# Side-chain replacements in a minibinder designed against a GCN5-related N-acetyltransferase

The target was a GCN5-related N-acetyltransferase from Cyanophyceae, possibly a single domain of the protein.

Target sequence: MDLIQIQPVNYQQEKIVINTIRTLVFQQEQGVAPELEFDGQDETATHLLAYLNDKPVGTLRIRQLQPEIVKIERLAVLKPARGQGIGKKLMISALTLVQKNPQIKQVTLNAQDYIKKLYETLGFEQIGDRFDEAGIPHVKMIKQLPHS

Starting binder sequence: SENESEEKAIQRAIRFLEFLLERQEEELKEGKSNKADTDFLIERTEELIKVVEKRGDSKVNKKFLKKARKLLKQYEELRAKQ

Structure prediction before any mutation:
């Protein structure tokens, strides 16, 4: 039975691991330009790593946009680790972490259109029409957090 | 301590890159070759070496450097087969 563990990490210490996962997924597989993928926002963001049997295989980042609004970005799972729900578990872990701060009222993300159904199962709703980001169709989605 | 936390992070990065090397070697045996990924992983291994070199001249760092340089050579040998 495979063990999946997810935890917040120090970006400076895990930078090589995080940046490697994101480059393989976004730049090599999806063709995202390096300067669009690495935008200078990583140093101040919160980062999660997902481990499959102690091997890092996935990541995401959480950025503060406004005092009450965060954005989840850069969800990536290495190809050999896909199909085991790691992306969903990463998102659940991010939402749990964010909800520990009662000031946060809203979570936003830009979803690639073909995978928006996953985010809908987690309570995100599409806002507005499809748009192009980094050459790939996206929709903006939001999740309102319960009052605490 | 922060030094112990940094050492564990370096150790994880080494094991991570070793894992990816194994995956790339298996893909090559299956007739799948990804030169761009291997070139990128060479660059990441070189970056790890620089990170460890900046930490100074301790026994632990010398051990990390030996492992990382061996790993770089293995990636370069893999690349030569692609």
């Amino acid at each position: 039975m495979d063990l999946i563990q997810i935890q917040p990490v120090n970006y400076q210490q895990e930078k090589i691991v995080i940046n490697t996962i994101r480059t393989l997924v976004f730049q090599q597989e999806q063709g995202v330009a390096p300067e669009l993928e690495f935008d200078g926002q990583d140093e101040t963001a919160t980062h999660l790593l997902a481990y499959l049997n102690d091997k890092p295989v996935g990541t995401l980042r959480i950025r503060q946009l406004q005092p009450e609004i965060v954005k989840i970005e850069r969800l990536a799972v290495l190809k050999p680790a896909r199909g085991q729900g790691i992306g969903k578990k990463l998102m659940i872990s991010a939402l749990t972490l964010v909800q520990k701060n009662p000031q946060i009222k809203q979570v936003t993300l830009n979803a690639q259109d073909y995978i928006k159904k996953l985010y809908e199962t987690l309570g995100f709703e599409q806002i507005g029409d499809r748009f192009d980001e980094a050459g790939i169709p996206h929709v903006k989605m939001i999740k309102q957090l319960p009052h605490s | 301590s922060e030094n112990e936390s940094e050492e564990k992070a370096i150790q994880r990065a080494i094991r991570f890159l070793e894992f990816l090397l194994e995956r790339q070697e298996e893909e090559l045996k299956e007739g799948k070759s990804n030169k761009a990924d291997t070139d990128f992983l060479i660059e990441r291994t070189e970056e790890l070496i620089k990170v460890v070199e900046k930490r100074g001249d301790s026994k632990v760092n010398k051990k990390f450097l030996k492992k990382a340089r061996k790993l770089l050579k293995q990636y370069e040998e893999l690349r030569a087969k692609q």

All structures and outcomes described here were computed, and none reflects a measured affinity.

## 1. L20M/F40M/L48R/V51A

L20M/F40M/L48R/V51A was a large predicted loss against the starting design, which remained the incumbent. In binder helix 2, M40 retained the phenylalanine's contacts with target T20, T23 and L24, but R48 only grazed target I16 and A51 lost touch with it. M20 in helix 1 stayed marginal. Poorer nonpolar cover of I16 may have outweighed a new hydrogen bond from binder R44 to target T23.

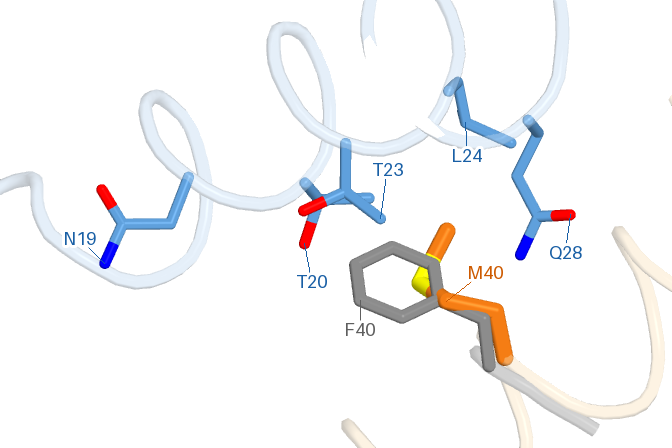
F40M near target N19, T20, T23, L24 and Q28, with the old side chain gray, the new one orange and target residues blue. Throughout, dashed lines are the polar contacts of just the one model drawn; the description keeps to bonds found in a majority of the models.

## 2. S5F/A9K/A36L/E47Y

S5F/A9K/A36L/E47Y was predicted to be very harmful. In binder helix 1, F5 and K9 both lay against target Q13, but phenylalanine could not supply the serine's hydrogen bond. Loop residue L36 remained peripheral to target Q28. Y47 kept contact with target I16 while binder L48 lost it, suggesting that the bulkier side chains disturbed the fit, although none was individually implicated.

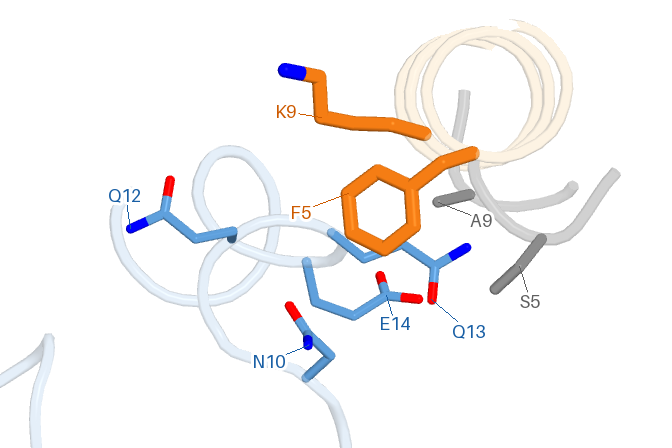
A9K and S5F beside target N10, Q12, Q13 and E14.

## 3. E6D/F19H/L20F/E47R

E6D/F19H/L20F/E47R was expected to hurt severely. No reliable placement on the target was obtained, so the new contacts could not be read. In the incumbent, binder F19 had rested on target K55 and binder E47 on target I16, whereas binder E6 and L20 made only glancing contacts. The charge reversal at 47 and the added bulk at 20 were both possible causes.

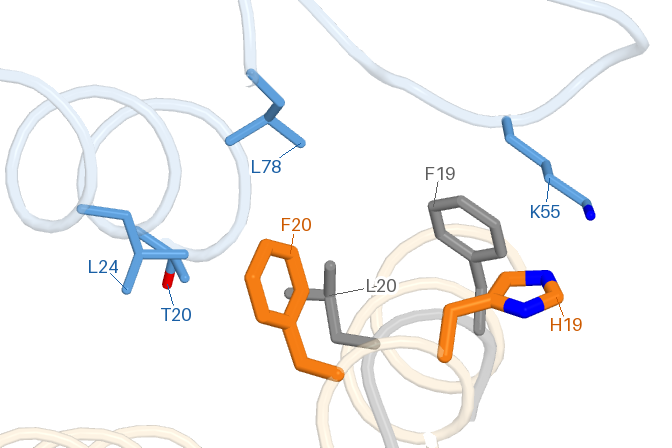
L20F and F19H with target T20, L24, K55 and L78.

## 4. A36F

A36F was predicted to be harmless but brought no advantage, and the incumbent was retained. Like alanine, the phenylalanine in the binder loop merely brushed target Q28, so its ring apparently found little surface to bury. Binder R12 picked up a contact with target Y51 without evident benefit.

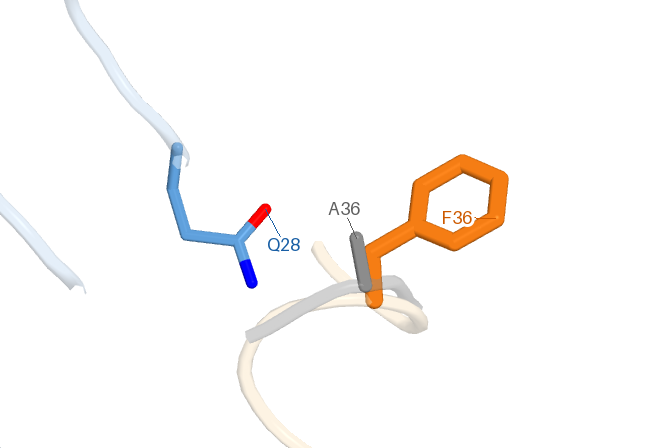
A36F next to target Q28.

## 5. S5R

S5R was expected neither to help nor to hurt. Near the start of binder helix 1, arginine exchanged the serine's hydrogen bond to target Q13 for a faint contact. That bond therefore seemed dispensable, as polar contacts that compete with water often are.

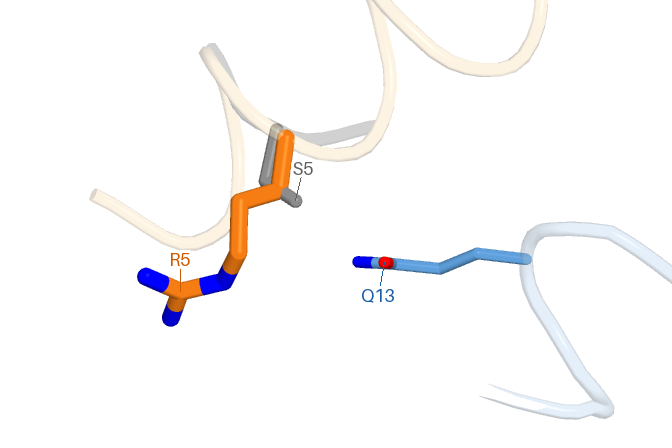
S5R next to target Q13.

## 6. A9E/A13Y/L20F/A36Y

A9E/A13Y/L20F/A36Y produced a large predicted loss, and the complex could not be modelled with confidence. Every replacement enlarged a side chain, including binder A9 against target Q13 and binder A13 near target V17. Crowding along helix 1 was a plausible cause. L20F had also been present in mutant 3, but was never tested alone.

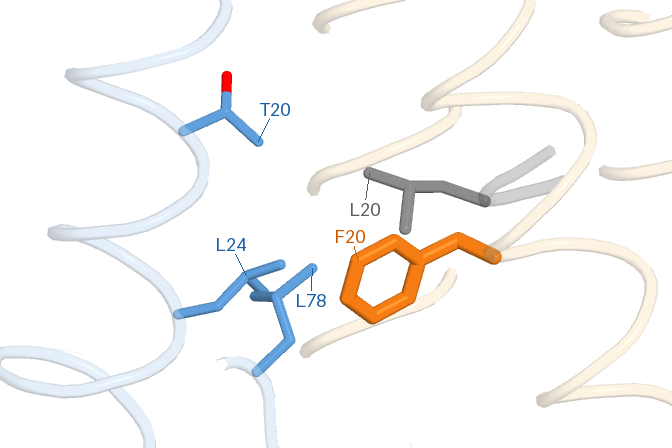
L20F with target T20, L24 and L78.

## 7. F16E

F16E was predicted to be harmful. In the middle of binder helix 1, F16 had covered target V17, T20, I21 and P56. Glutamate reached the same patch except for I21, and the bond from binder S5 to target Q13 disappeared. Placing a carboxylate on this largely nonpolar surface probably cost more than new contacts by binder R12, F19 and L20 returned.

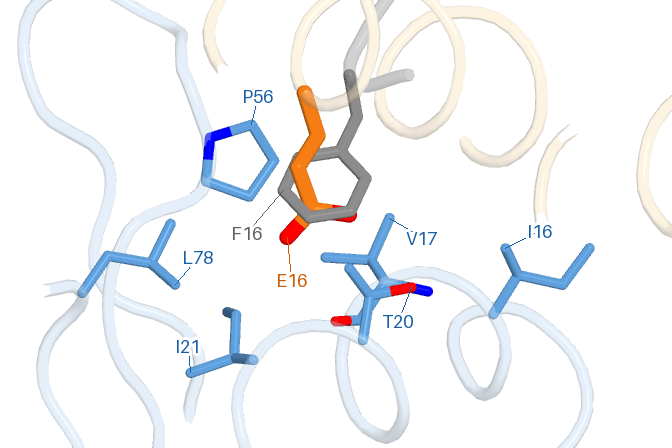
F16E among target I16, V17, T20, I21, P56 and L78.

## 8. L41K

L41K was expected to hurt. In binder helix 2, leucine had only skimmed target T20, whereas lysine lay against target L24, which binder D37 ceased to contact. The lysine may have brought charge too near a hydrophobic side chain, or supported the binder's own core less well than leucine.

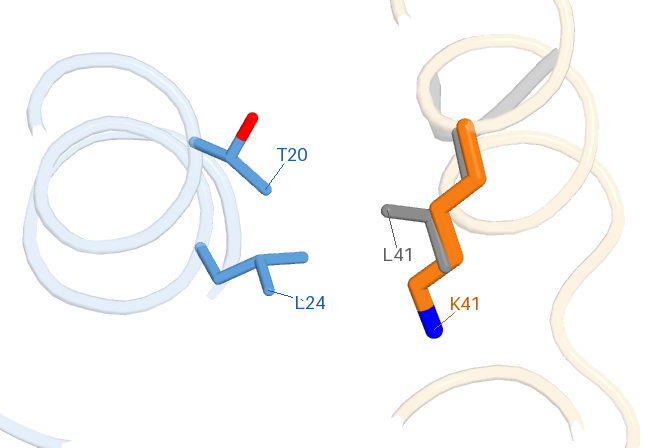
L41K beside target T20 and L24.

## 9. F40L

F40L gave a predicted gain and became the incumbent. Leucine in binder helix 2 kept the contacts with target T23 and L24 but relinquished T20. Binder R44, one turn along, now lay against target I16 and T20 and hydrogen-bonded to T20. The smaller hydrophobic side chain apparently made room for arginine to engage the threonine hydroxyl.

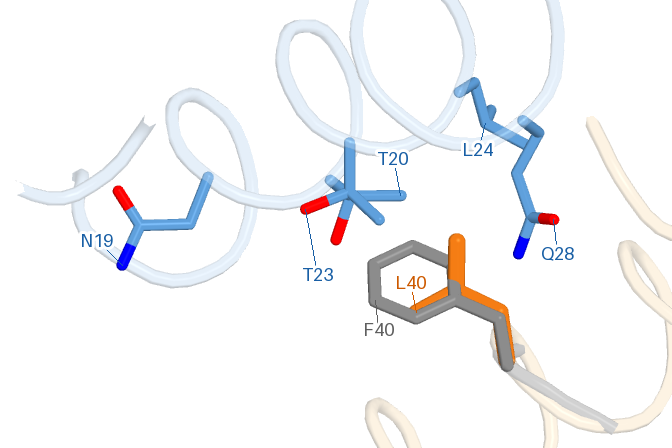
F40L with target N19, T20, T23, L24 and Q28.

## 10. R12K/A13Q/F19L/E47R

Relative to the F40L incumbent, R12K/A13Q/F19L/E47R was predicted to be very harmful, and its position on the target was uncertain. The replacements affected the salt bridge from binder R12 to target E14, the small residue near target V17, and the contacts with target K55 and I16. Lysine conserved the charge at 12, though not arginine's hydrogen-bonding geometry. E47R recurred from mutant 3, again confounded by other changes.

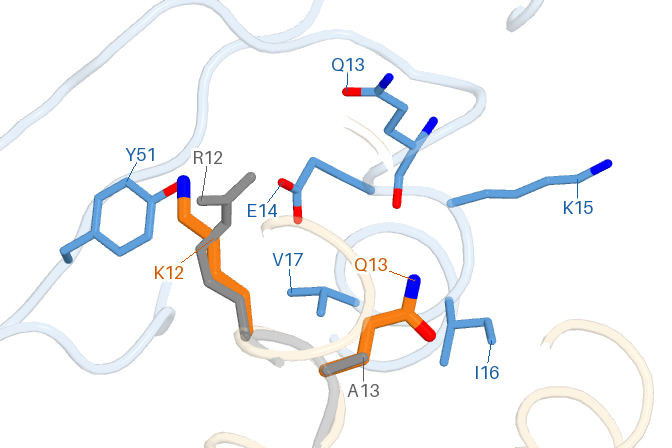
R12K and A13Q, laid onto the earlier design's pose, with target Q13, E14, K15, I16, V17 and Y51.

## 11. F16W/R23K/L40P/E47Q

A large predicted loss followed F16W/R23K/L40P/E47Q, which yielded no dependable model of the complex. Proline lacks a backbone amide hydrogen and could have distorted binder helix 2 where it met target T23 and L24. Tryptophan might also have overfilled the site of binder F16. The milder replacements, at residues that had contacted target P80 and I16, could not be assessed separately.

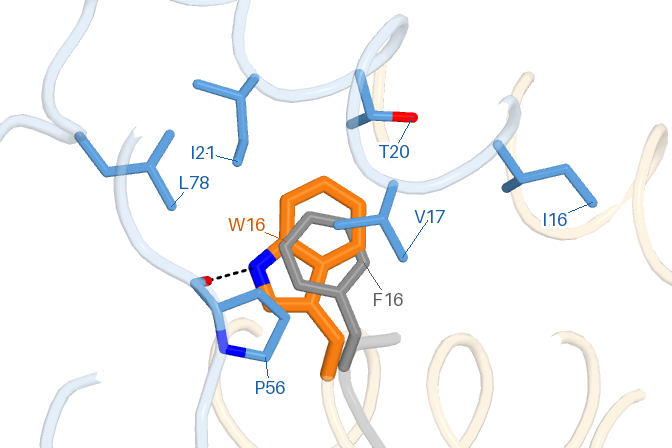
F16W among target I16, V17, T20, I21, P56 and L78.

## 12. S5N/F16L/R44L/V51I

S5N/F16L/R44L/V51I was expected to hurt substantially. Binder L44 still touched target T20 but lacked the arginine's hydrogen bonds to T20 and T23. Binder L16 fell short of target I21, and N5 lost the bond to target Q13. Binder I51 and A13 gained contact with target I16 as L44 and L48 lost it. The lost polar anchoring and smaller residue at 16 may both have contributed.

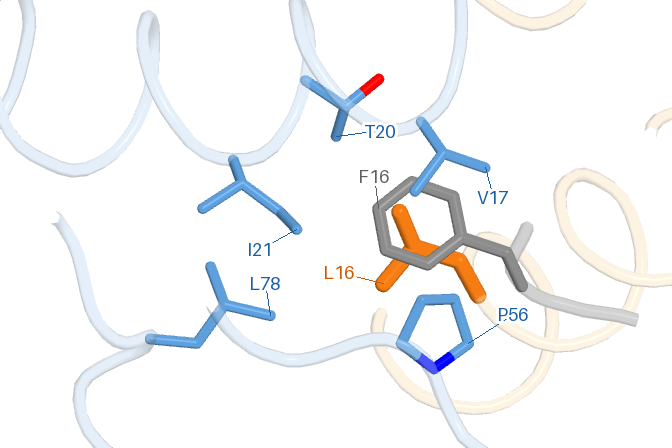
F16L with target V17, T20, I21, P56 and L78.

## 13. K35E

K35E was predicted to be harmless, with no gain to justify changing the incumbent. Neither lysine nor glutamate at this binder loop position made a persistent contact with the target, which probably explained why reversing the charge mattered so little.

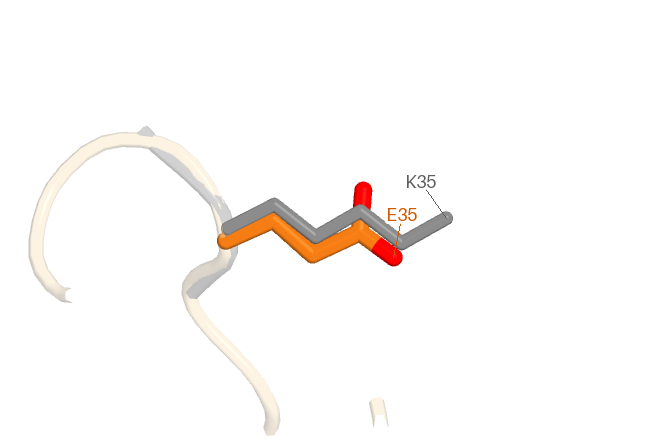
K35E, with no target residue close enough to be drawn.

## 14. A36F

A36F, now on the F40L background, was again expected neither to help nor to hurt, and was not kept. The binder loop formed a backbone hydrogen bond between F36 and target Q28, where alanine had made only slight contact, but the ring still had no hydrophobic partner on the target.

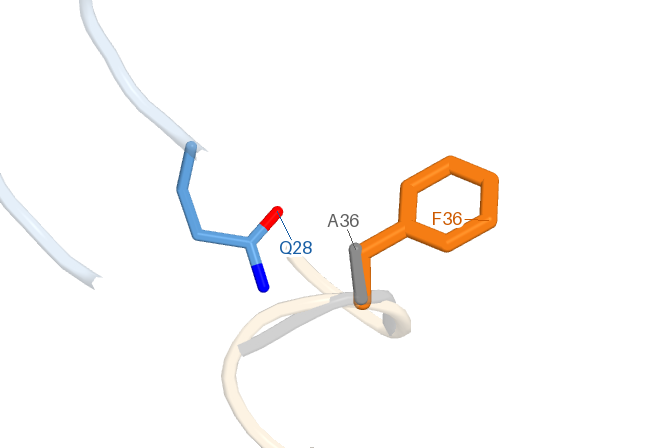
A36F beside target Q28.

## 15. A9G/F19G/K35E/A36F

A9G/F19G/K35E/A36F was predicted to be helpful and became the incumbent, retaining F40L. The binder loop now engaged the target, with the F36 ring against target L24, L78 and P80. Binder E35 lay along target K79 and P80, and both E35 and D37 formed backbone hydrogen bonds to target Q28.

In helix 1, G9 drew back from target Q13 and G19 gave up the contact with target K55. Binder A13 reached target I16, while binder S5, F16 and D37 lost their contacts with target Q13, I21 and L24, respectively. Because K35E and A36F had each been neutral alone, the gain seemed to require either their pairing or the glycines. Trimming helix 1 may have let the binder shift and seat its loop.

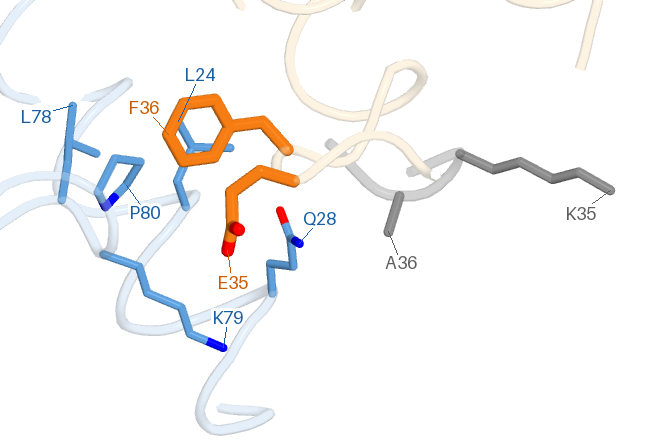
A36F and K35E with target L24, Q28, L78, K79 and P80, the old binder laid onto the new pose.

## 16. R12N/F36S/L40F/R44M

R12N/F36S/L40F/R44M was a predicted loss against the new incumbent. Binder S36 hydrogen-bonded to target Q28 but left the L24/L78/P80 patch, and binder E35 lost its contacts. N12 reduced the salt bridge with target E14 to a neutral hydrogen bond, while F40 reclaimed target T20 and M44 moved to target I16. The added polar bonds apparently did not offset the weakened loop anchoring and lost charge pair.

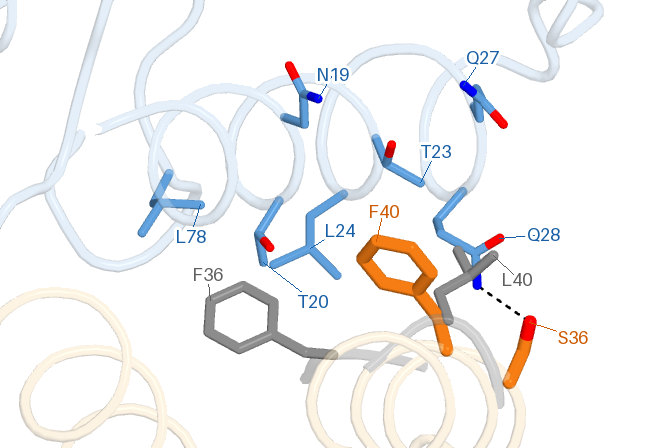
L40F and F36S with target N19, T20, T23, L24, Q27, Q28 and L78.

## 17. G9T

G9T was predicted to be harmful. Threonine in binder helix 1 made fuller contact with target Q13 than glycine had, and the hydrogen bond from binder S5 to Q13 returned. These contacts did not explain the loss. A branched side chain may have hindered the binder's approach, consistent with the losses in mutants carrying lysine or glutamate here.

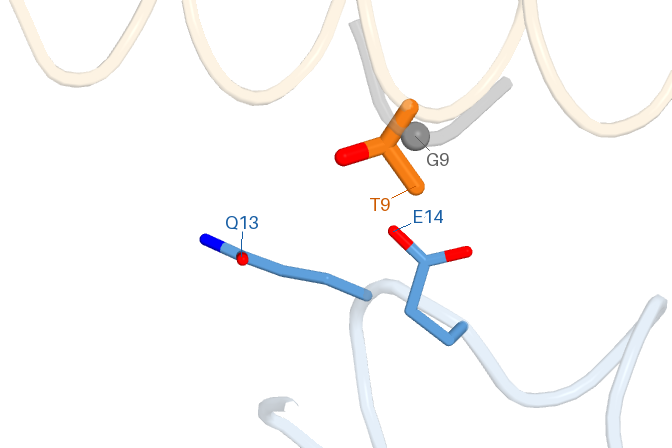
G9T beside target Q13 and E14.

## 18. F36E/L40A/E47D/L48I

F36E/L40A/E47D/L48I was expected to hurt. Binder E36 left the hydrophobic patch and only grazed target Q28, and binder E35 again disengaged, as in mutant 16. In helix 2, A40 no longer reached target T23 and D47 almost lost target I16, although I48 kept that contact. Reduced nonpolar burial in both the loop and the helix probably outweighed new contacts by binder R12, F16 and D37.

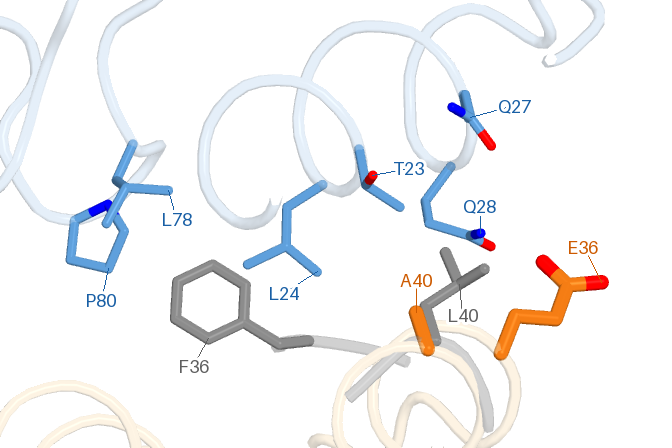
L40A and F36E with target T23, L24, Q27, Q28, L78 and P80.

## Final design and predicted preferences of the target

The best design was mutant 15, carrying A9G/F19G/K35E/A36F/F40L. Its interface was modelled with confidence and represented a large predicted gain over the start.

Final binder sequence: SENESEEKGIQRAIRFLEGLLERQEEELKEGKSNEFDTDLLIERTEELIKVVEKRGDSKVNKKFLKKARKLLKQYEELRAKQ

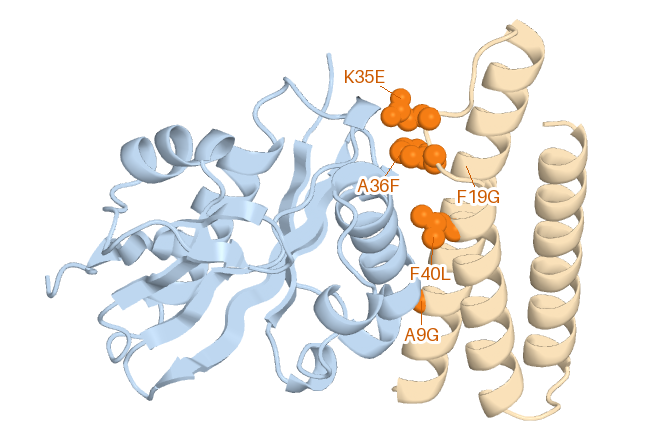
The final complex, with the target pale blue, the binder pale orange and side chains that differ from the start as orange spheres.

The predictions favored nonpolar cover of the target surface running from I16 to L24 and of the neighboring P56, L78 and P80. Binder F16 covered target V17, T20 and P56. Binder A13, E47 and L48 surrounded target I16, while binder L41 met target L24. At binder position 40, beside target T23, leucine was preferred to phenylalanine, apparently leaving room for R44 at target T20. Among the polar residues, binder R12 paired its positive charge with target E14, and R23 rested on target P80.

The favored loop combined an aromatic residue at 36, lying on target L24, L78 and P80, with backbone bonds from E35 and D37 to target Q28. This arrangement appeared only with glycines at binder positions 9 and 19, and loosened in both mutants that made residue 36 polar.

Single replacements argued against glutamate at binder position 16, lysine at 41 and threonine at 9. More tentatively, combined replacements argued against bulk at 13 and 20, proline at 40, arginine at 47 or 48, and removal of R12 or R44. Extra contact with target Q13 or Y51 brought no evident predicted benefit.